Sequence variants of a nanobody designed against NusB

The nanobody described here was modelled over a largely helical surface of the transcription antitermination protein NusB from Pseudoalteromonas translucida, where aromatic and aliphatic side chains lie among polar and charged ones. All structures and mutation effects came from computation, and none was measured experimentally.

Target sequence: MKPAARRKARILALQAIYSWQLSGNAIADIEQQMLIENDVTKIDVEYFKDLASGVAVNYKQLDEAVSPHLTRPFDELDMVERAILRLSSYELKFREDVPYKVAINESIELAKMFGAEDSHKFVNGVLDKAVKHLRK

Starting nanobody: DVQLVESGGGLVQAGGSLRLSCAASGFTFSGADMYWGRQAPGKGREWVSGIAAVNGGKAYASSVKGRFTISRDNAKNTLYLQMNNLKPEDTALYYCARMGTDSYVGPYWGQGTQVTVSS

Co-folded model of the target and the binder:
Amino acid sequence: MKPAARRKARILALQAIYSWQLSGNAIADIEQQMLIENDVTKIDVEYFKDLASGVAVNYKQLDEAVSPHLTRPFDELDMVERAILRLSSYELKFREDVPYKVAINESIELAKMFGAEDSHKFVNGVLDKAVKHLRK
Amino acid sequence: DVQLVESGGGLVQAGGSLRLSCAASGFTFSGADMYWGRQAPGKGREWVSGIAAVNGGKAYASSVKGRFTISRDNAKNTLYLQMNNLKPEDTALYYCARMGTDSYVGPYWGQGTQVTVSS
């Protein structure tokens, strides 16, 4: 089913973005390695590539959109929270085929899966405020 | 099956040092991005530090930067956290975690090792 394949694509894209943030390697190399190392038969591979590469290309613009809504300085965001905010901001801004409530809900699920105990509340609060800018 | 076993915690006075270890098994450790988290009494989990598989790139929470050092030894399948100049607010259960999943369910993390910093 297309929604399940996209959920898996988001999970893999989060991992790629996290690796990119830590290592500084080119996102395309990280994508290639991940596609070789993972079973991609039930994953929307093109959606994965769009999310990962789209974030790497646009992160400055995405970070600017969420920064006014942060409850703590950007430097204090952990690397998982940064990756989730970047991924979801990209979806909100560039994936008009994804309803904004879906994009926000999926970011909450990623935060529950990978983040700290309260990360999902933090991510939700930031994106609820940023969506008016991002989806315009 | 993925296992992460933390050790090296204990009671230490403020200003002291501890080195935590995380023994990993059940996956290809050298290919995994890893991190340390902690959970203080009555509080939620907090990300502390991460290390990339590829080039060993590192990041730290601002509260520990300059005091903690993450490292890995791929030959021993072990993740480390060197903690210097410890403060009472560093008191927490420390756990290591593997970023990513084998089945897209979530990260794996261990049971943790207790660090208690007395004033």

Residues were numbered sequentially along each chain, not by an antibody scheme. Each step mutated the reference, meaning the best design up to that point, and was compared with it. The binder's antigen-binding loops are termed CDR1, CDR2 and CDR3.

In step 1, valine in place of Asp33 (CDR1) with aspartate in place of Gly100 (CDR3) was predicted to be very harmful. Asp33 had rested against target Tyr18 and Ser19, and Gly100 had grazed target Gln15. The variant could not be placed reliably on NusB, so the cost of removing one carboxylate could not be separated from that of adding the other.

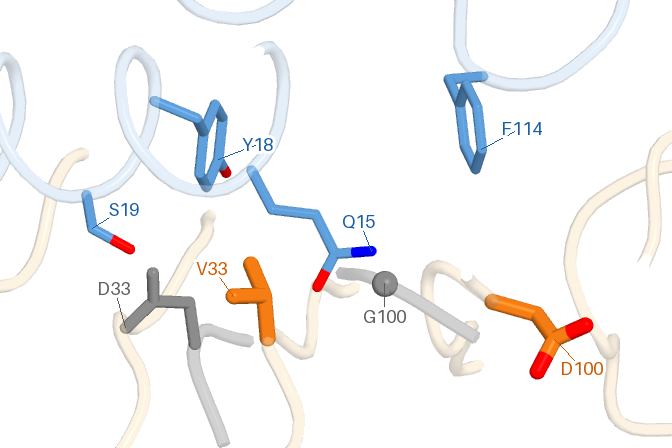
Valine in place of Asp33 and aspartate in place of Gly100, with target Gln15, Tyr18, Ser19 and Phe114; old side chains are gray, new ones orange and target residues blue. These views use one predicted model apiece and draw its polar contacts as dashes; the description keeps to bonds found in a majority of the models.

Step 2, alanine in place of Pro107 in CDR3, was predicted to be harmless. The proline had lain against target Met113 and Phe114. Alanine kept the Phe114 contact and formed a backbone-to-backbone hydrogen bond with Met113, while binder Tyr35 gained a hydrogen bond to the Phe114 backbone and binder Asn55 one to target Asn25. These may have offset the missing ring. With no net gain, proline was kept.

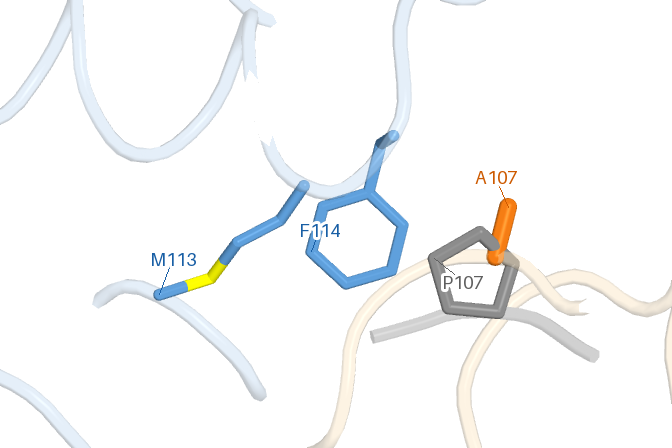
Alanine in place of Pro107, with target Met113 and Phe114.

Phenylalanine in place of Met34 in CDR1, step 3, left predicted binding about the same and was not adopted. Either side chain only skirted target Tyr18, which suggested little direct role at the interface. Binder Asn55 again gained a hydrogen bond to target Asn25, without evident benefit.

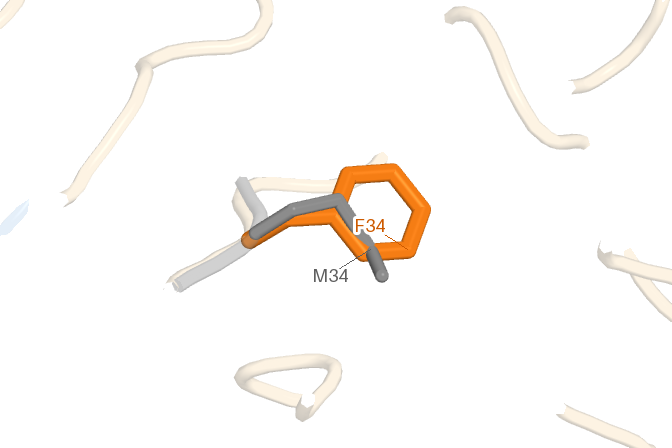
Phenylalanine in place of Met34, with no target residue near enough to be drawn.

Step 4 put tyrosine in place of Lys58 in CDR2 and was predicted to be neutral. Both residues made only marginal contact with target Leu22, so exchanging a charge for an aromatic ring probably mattered little at this edge. The reference was unchanged.

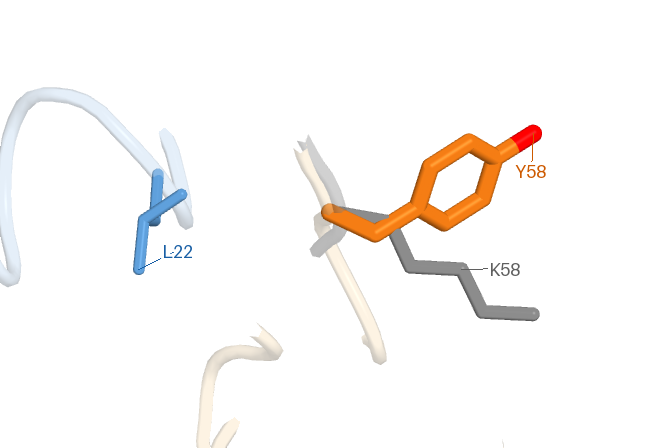
Tyrosine in place of Lys58, with target Leu22.

In step 5, arginine in place of Gly50 (CDR2) and tyrosine in place of Gly106 (CDR3) were together predicted to impair binding severely. Gly50 had been just within reach of target Tyr18 and Leu22, and Gly106 of target Met113. No dependable complex emerged for the variant. Glycine can permit a close approach that large side chains obstruct, but either mutation could have been responsible.

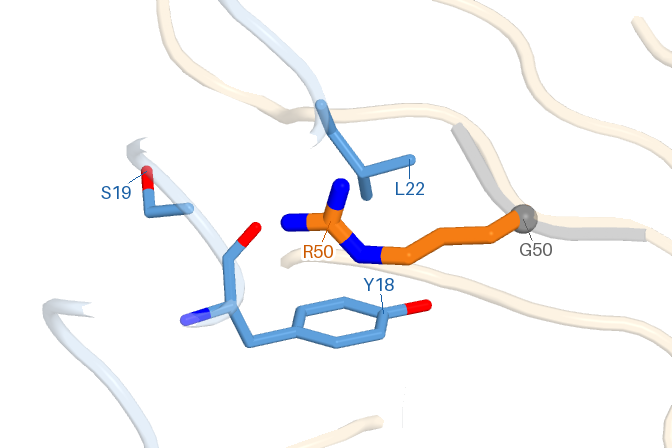
Arginine in place of Gly50, with the variant laid onto the reference pose beside target Tyr18, Ser19 and Leu22.

Step 6 combined threonine in place of Gly100 with serine in place of Asp102, both in CDR3, and was predicted to improve binding greatly. Thr100, like the glycine, only brushed target Gln15. Asp102 had lacked a stable partner, whereas Ser102 made a backbone hydrogen bond with Gln15. Binder Thr101 gained a hydrogen bond to target Glu37, and binder Tyr104 lost its packing against target Lys8. Removing a negative charge may have let the loop settle near the acidic Glu37, and threonine may have stiffened it, although neither mutation was tested alone. Both entered the reference.

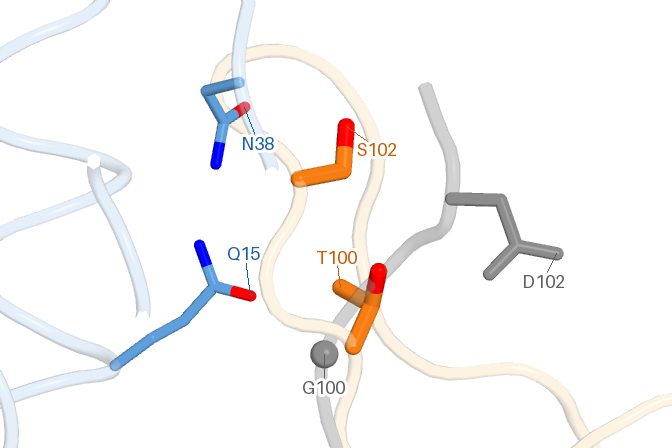
Threonine in place of Gly100 and serine in place of Asp102, with the earlier binder laid onto the variant's pose beside target Gln15 and Asn38.

Step 7 returned to alanine in place of Pro107, which in this background was predicted to be very harmful. Proline had leaned on target Phe114, but alanine held no persistent contact, and binder Ser103 came away from target Lys8. The altered CDR3 may have relied more on proline's rigidity than the starting loop had, a reminder that tolerance of a mutation depends on the surrounding sequence.

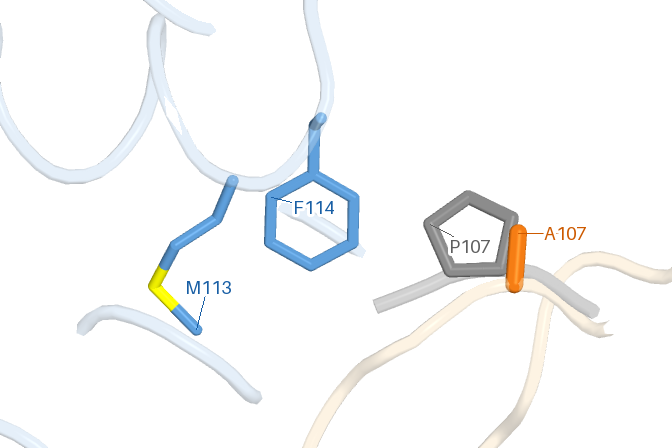
Alanine in place of Pro107, shown beside target Met113 and Phe114.

Leucine in place of Asn55 in CDR2, step 8, was predicted to impair binding sharply. Asn55 had sat against target Ser23 and hydrogen-bonded to its backbone. Leucine is similar in size but has no amide to make that bond, a plausible reason why the variant found no trustworthy position on the target.

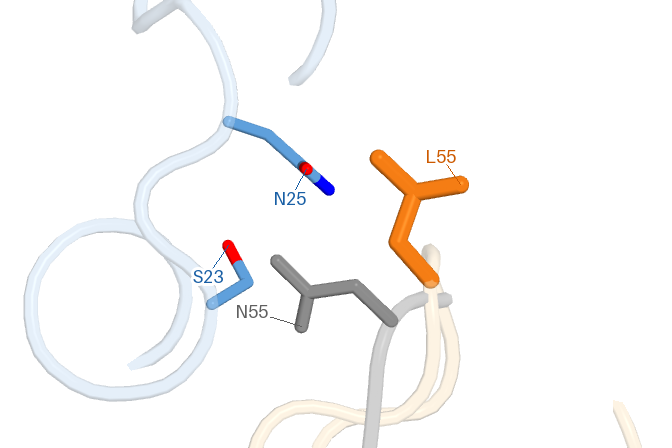
Leucine in place of Asn55, with target Ser23 and Asn25.

In step 9, aspartate in place of Gly57 in CDR2 was predicted to be strongly harmful. Glycine had lightly touched target Leu22. Aspartate pressed against target Ser23, while binder Asn55 lost its own packing there, and a new contact between binder Arg45 and target Ala116 did not compensate. The carboxylate may have been too large or too costly to shield from water beside this uncharged patch.

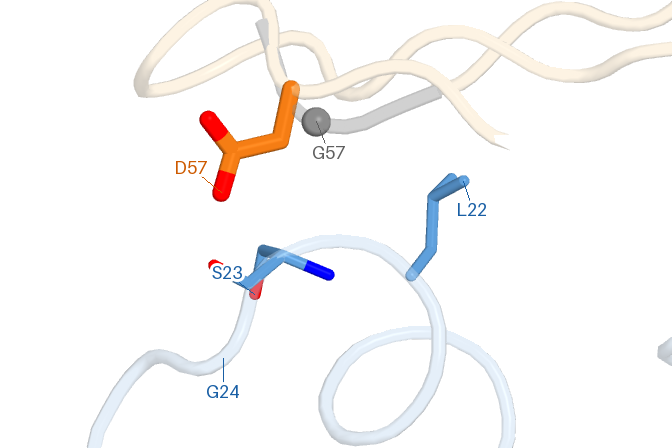
Aspartate in place of Gly57, with target Leu22, Ser23 and Gly24.

Step 10 paired isoleucine in place of Asn55 with alanine in place of Gly57, and the prediction was a large impairment of binding. Ala57 reached target Ser23, but Ile55 gave up the asparagine's hydrogen bond and merely grazed target Asn25. The nanobody shifted: its Ala52 left target Leu22 and Ser23, and its Ala59 left target Met79. New contacts from binder Asp33 to target Tyr18, and from binder Tyr35 to target Val80 and Phe114, did not make up the loss. The result fitted a need for Asn55, without isolating it.

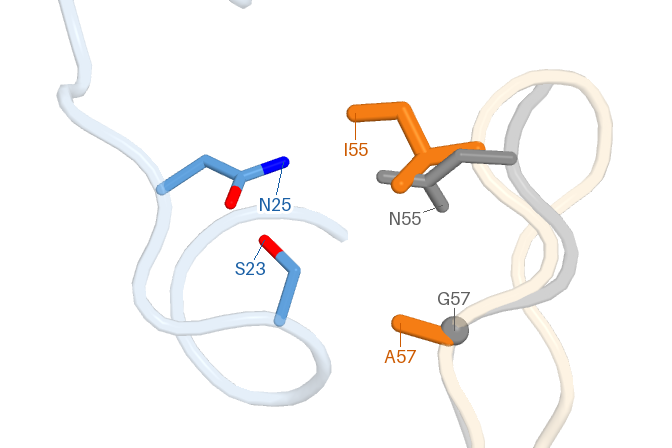
Isoleucine in place of Asn55 and alanine in place of Gly57, with the earlier binder laid onto the variant's pose beside target Ser23 and Asn25.

Tyrosine in place of Pro107, step 11, was predicted to be very harmful. Tyrosine preserved the contact with target Phe114, but elsewhere in CDR3, Thr101 lost its hydrogen bonds to target Glu37 and Asn38, and Ser103 parted from target Lys8. Proline therefore seemed to shape the loop as well as supply a nonpolar surface.

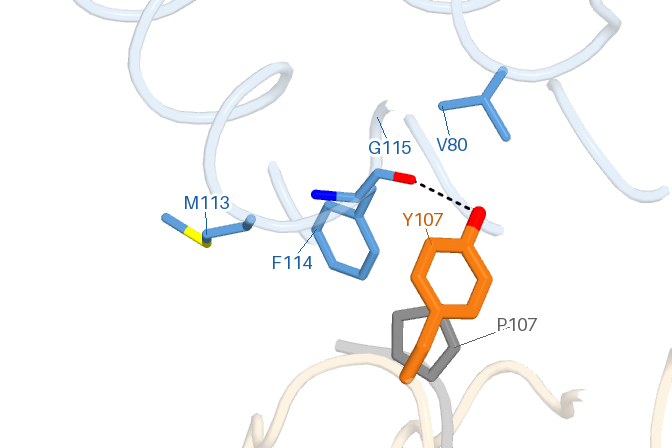
Tyrosine in place of Pro107, with target Val80, Met113, Phe114 and Gly115.

Step 12 introduced aspartate in place of Tyr104 in CDR3 and was predicted to be helpful. The tyrosine had made only glancing contact with target Ile11 and Met113. Aspartate formed a salt bridge with target Lys8, and neighbouring binder Val105 gained a backbone hydrogen bond with target Gln15. A complementary charge apparently served better than an underused ring, and Asp104 was carried forward.

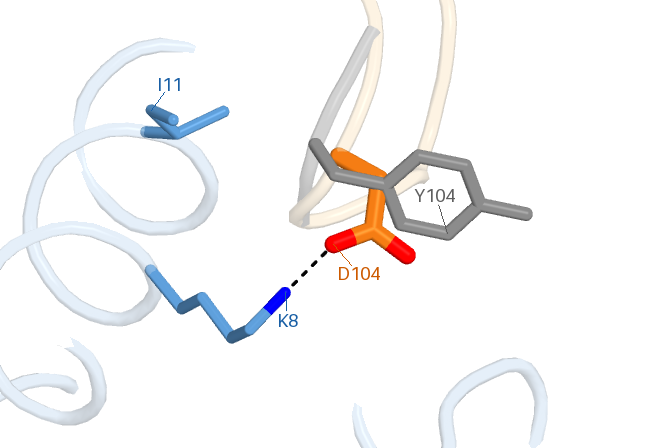
Aspartate in place of Tyr104, with target Lys8 and Ile11.

In step 13, leucine in place of Thr101 with tyrosine in place of Gly106, both in CDR3, was predicted to impair binding greatly. Leu101 kept the contact with target Met34 and the backbone hydrogen bond with target Asn38, but lay against target Glu37 without threonine's hydrogen bond. Tyr106 covered target Met113 and Phe114, which glycine had scarcely reached. Binder Arg45 and Met99 gained contacts with target Glu117 and Gln15, respectively, while binder Val105 lost its bond to Gln15. Lost polar pairings may have outweighed the added packing, though each mutation's share was unresolved.

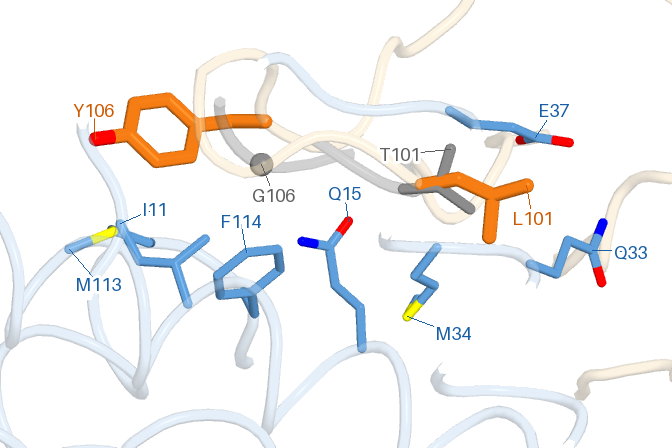
Leucine in place of Thr101 and tyrosine in place of Gly106, with target residues including Gln15, Met34, Glu37, Met113 and Phe114.

Step 14, leucine in place of Gly50, was predicted to be severely harmful. Glycine had sat at the fringe of target Tyr18 and Leu22, and with leucine no credible complex was obtained. This single mutation suggested that the site lacked room for bulk, which could also account for the arginine variant of step 5.

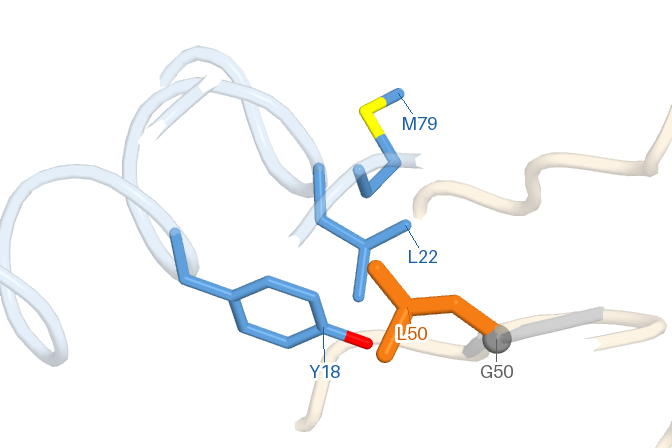
Leucine in place of Gly50, with the variant laid onto the reference pose beside target Tyr18, Leu22 and Met79.

Serine in place of Gly57, step 15, was predicted to improve binding. Where glycine had skimmed target Leu22, serine nestled against target Ser23 and, unlike aspartate, did so without displacing binder Asn55. A small, uncharged side chain seemed to suit the space. Although binder Asp33 lost a hydrogen bond to target Ser19 and binder Val54 lost contact with target Asn25, this variant became the reference.

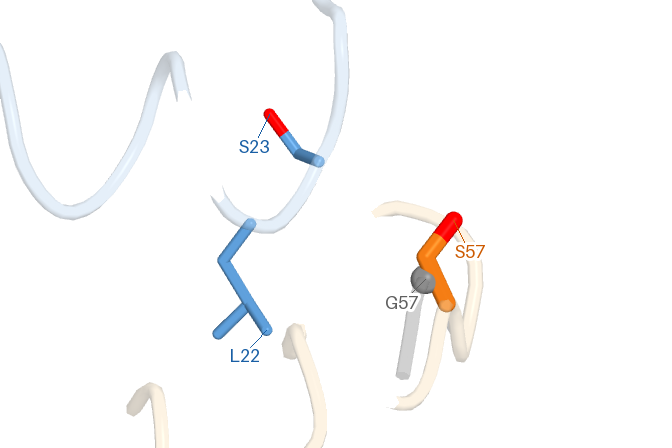
Serine in place of Gly57, with target Leu22 and Ser23.

In step 16, alanine in place of Ser57 was predicted to be harmless but no better, so serine stayed. Alanine met target Leu22 and Ser23 only loosely, implying that small size mattered more than the hydroxyl or firm contact with Ser23. This also pointed to Ile55 as the likelier problem in step 10, although the background differed.

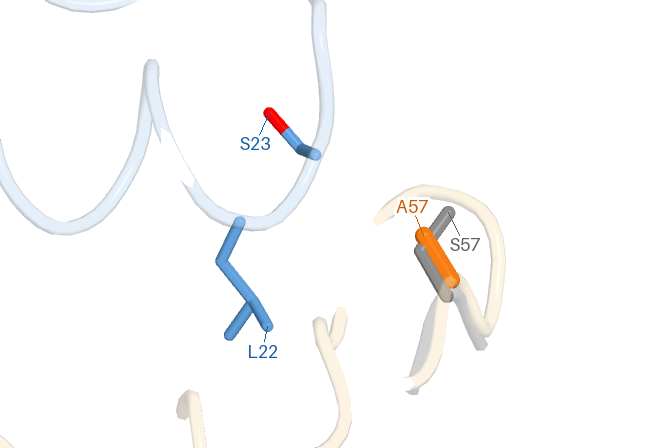
Alanine in place of Ser57, with target Leu22 and Ser23.

The best design overall was that of step 15, which carried Ser57, Thr100, Ser102 and Asp104. Its interface was modelled with confidence, and it was predicted to bind far better than the start.

Final nanobody: DVQLVESGGGLVQAGGSLRLSCAASGFTFSGADMYWGRQAPGKGREWVSGIAAVNGSKAYASSVKGRFTISRDNAKNTLYLQMNNLKPEDTALYYCARMTTSSDVGPYWGQGTQVTVSS

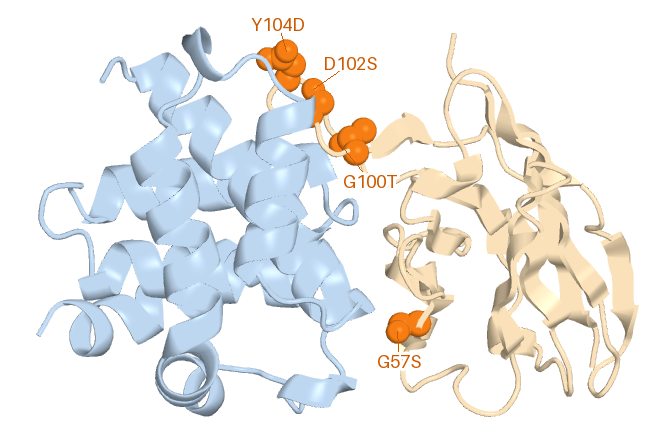
The whole final complex, with NusB pale blue, the nanobody pale orange and side chains that differ from the start as orange spheres.

Taken together, the predictions favored a CDR3 with a compact, polar middle and nonpolar ends. Binder Thr100, Ser102 and Val105 made backbone hydrogen bonds with target Gln15, binder Thr101 and Ser103 engaged the target around Glu37 and Asn38, and an acidic residue at binder position 104 paired with target Lys8. On either side, binder Met99 lay against target Tyr18 and Phe114, and binder Pro107 against Phe114. At target Leu22 and Ser23, the favored CDR2 had a hydrogen-bonding asparagine at 55, serine or alanine at 57, and glycine at 50. Binder Ala52 shared that patch, and framework Trp47 met target Tyr18, Asp78 and Met79, though neither was varied. The predictions disfavored bulk at binder position 50, aliphatic replacements at 55, aspartate at 57 and replacement of Pro107 in the altered loop. Binder Val33, Asp100, Leu101 and Tyr106 appeared only in pairs predicted to be harmful, and so warranted caution without individual blame.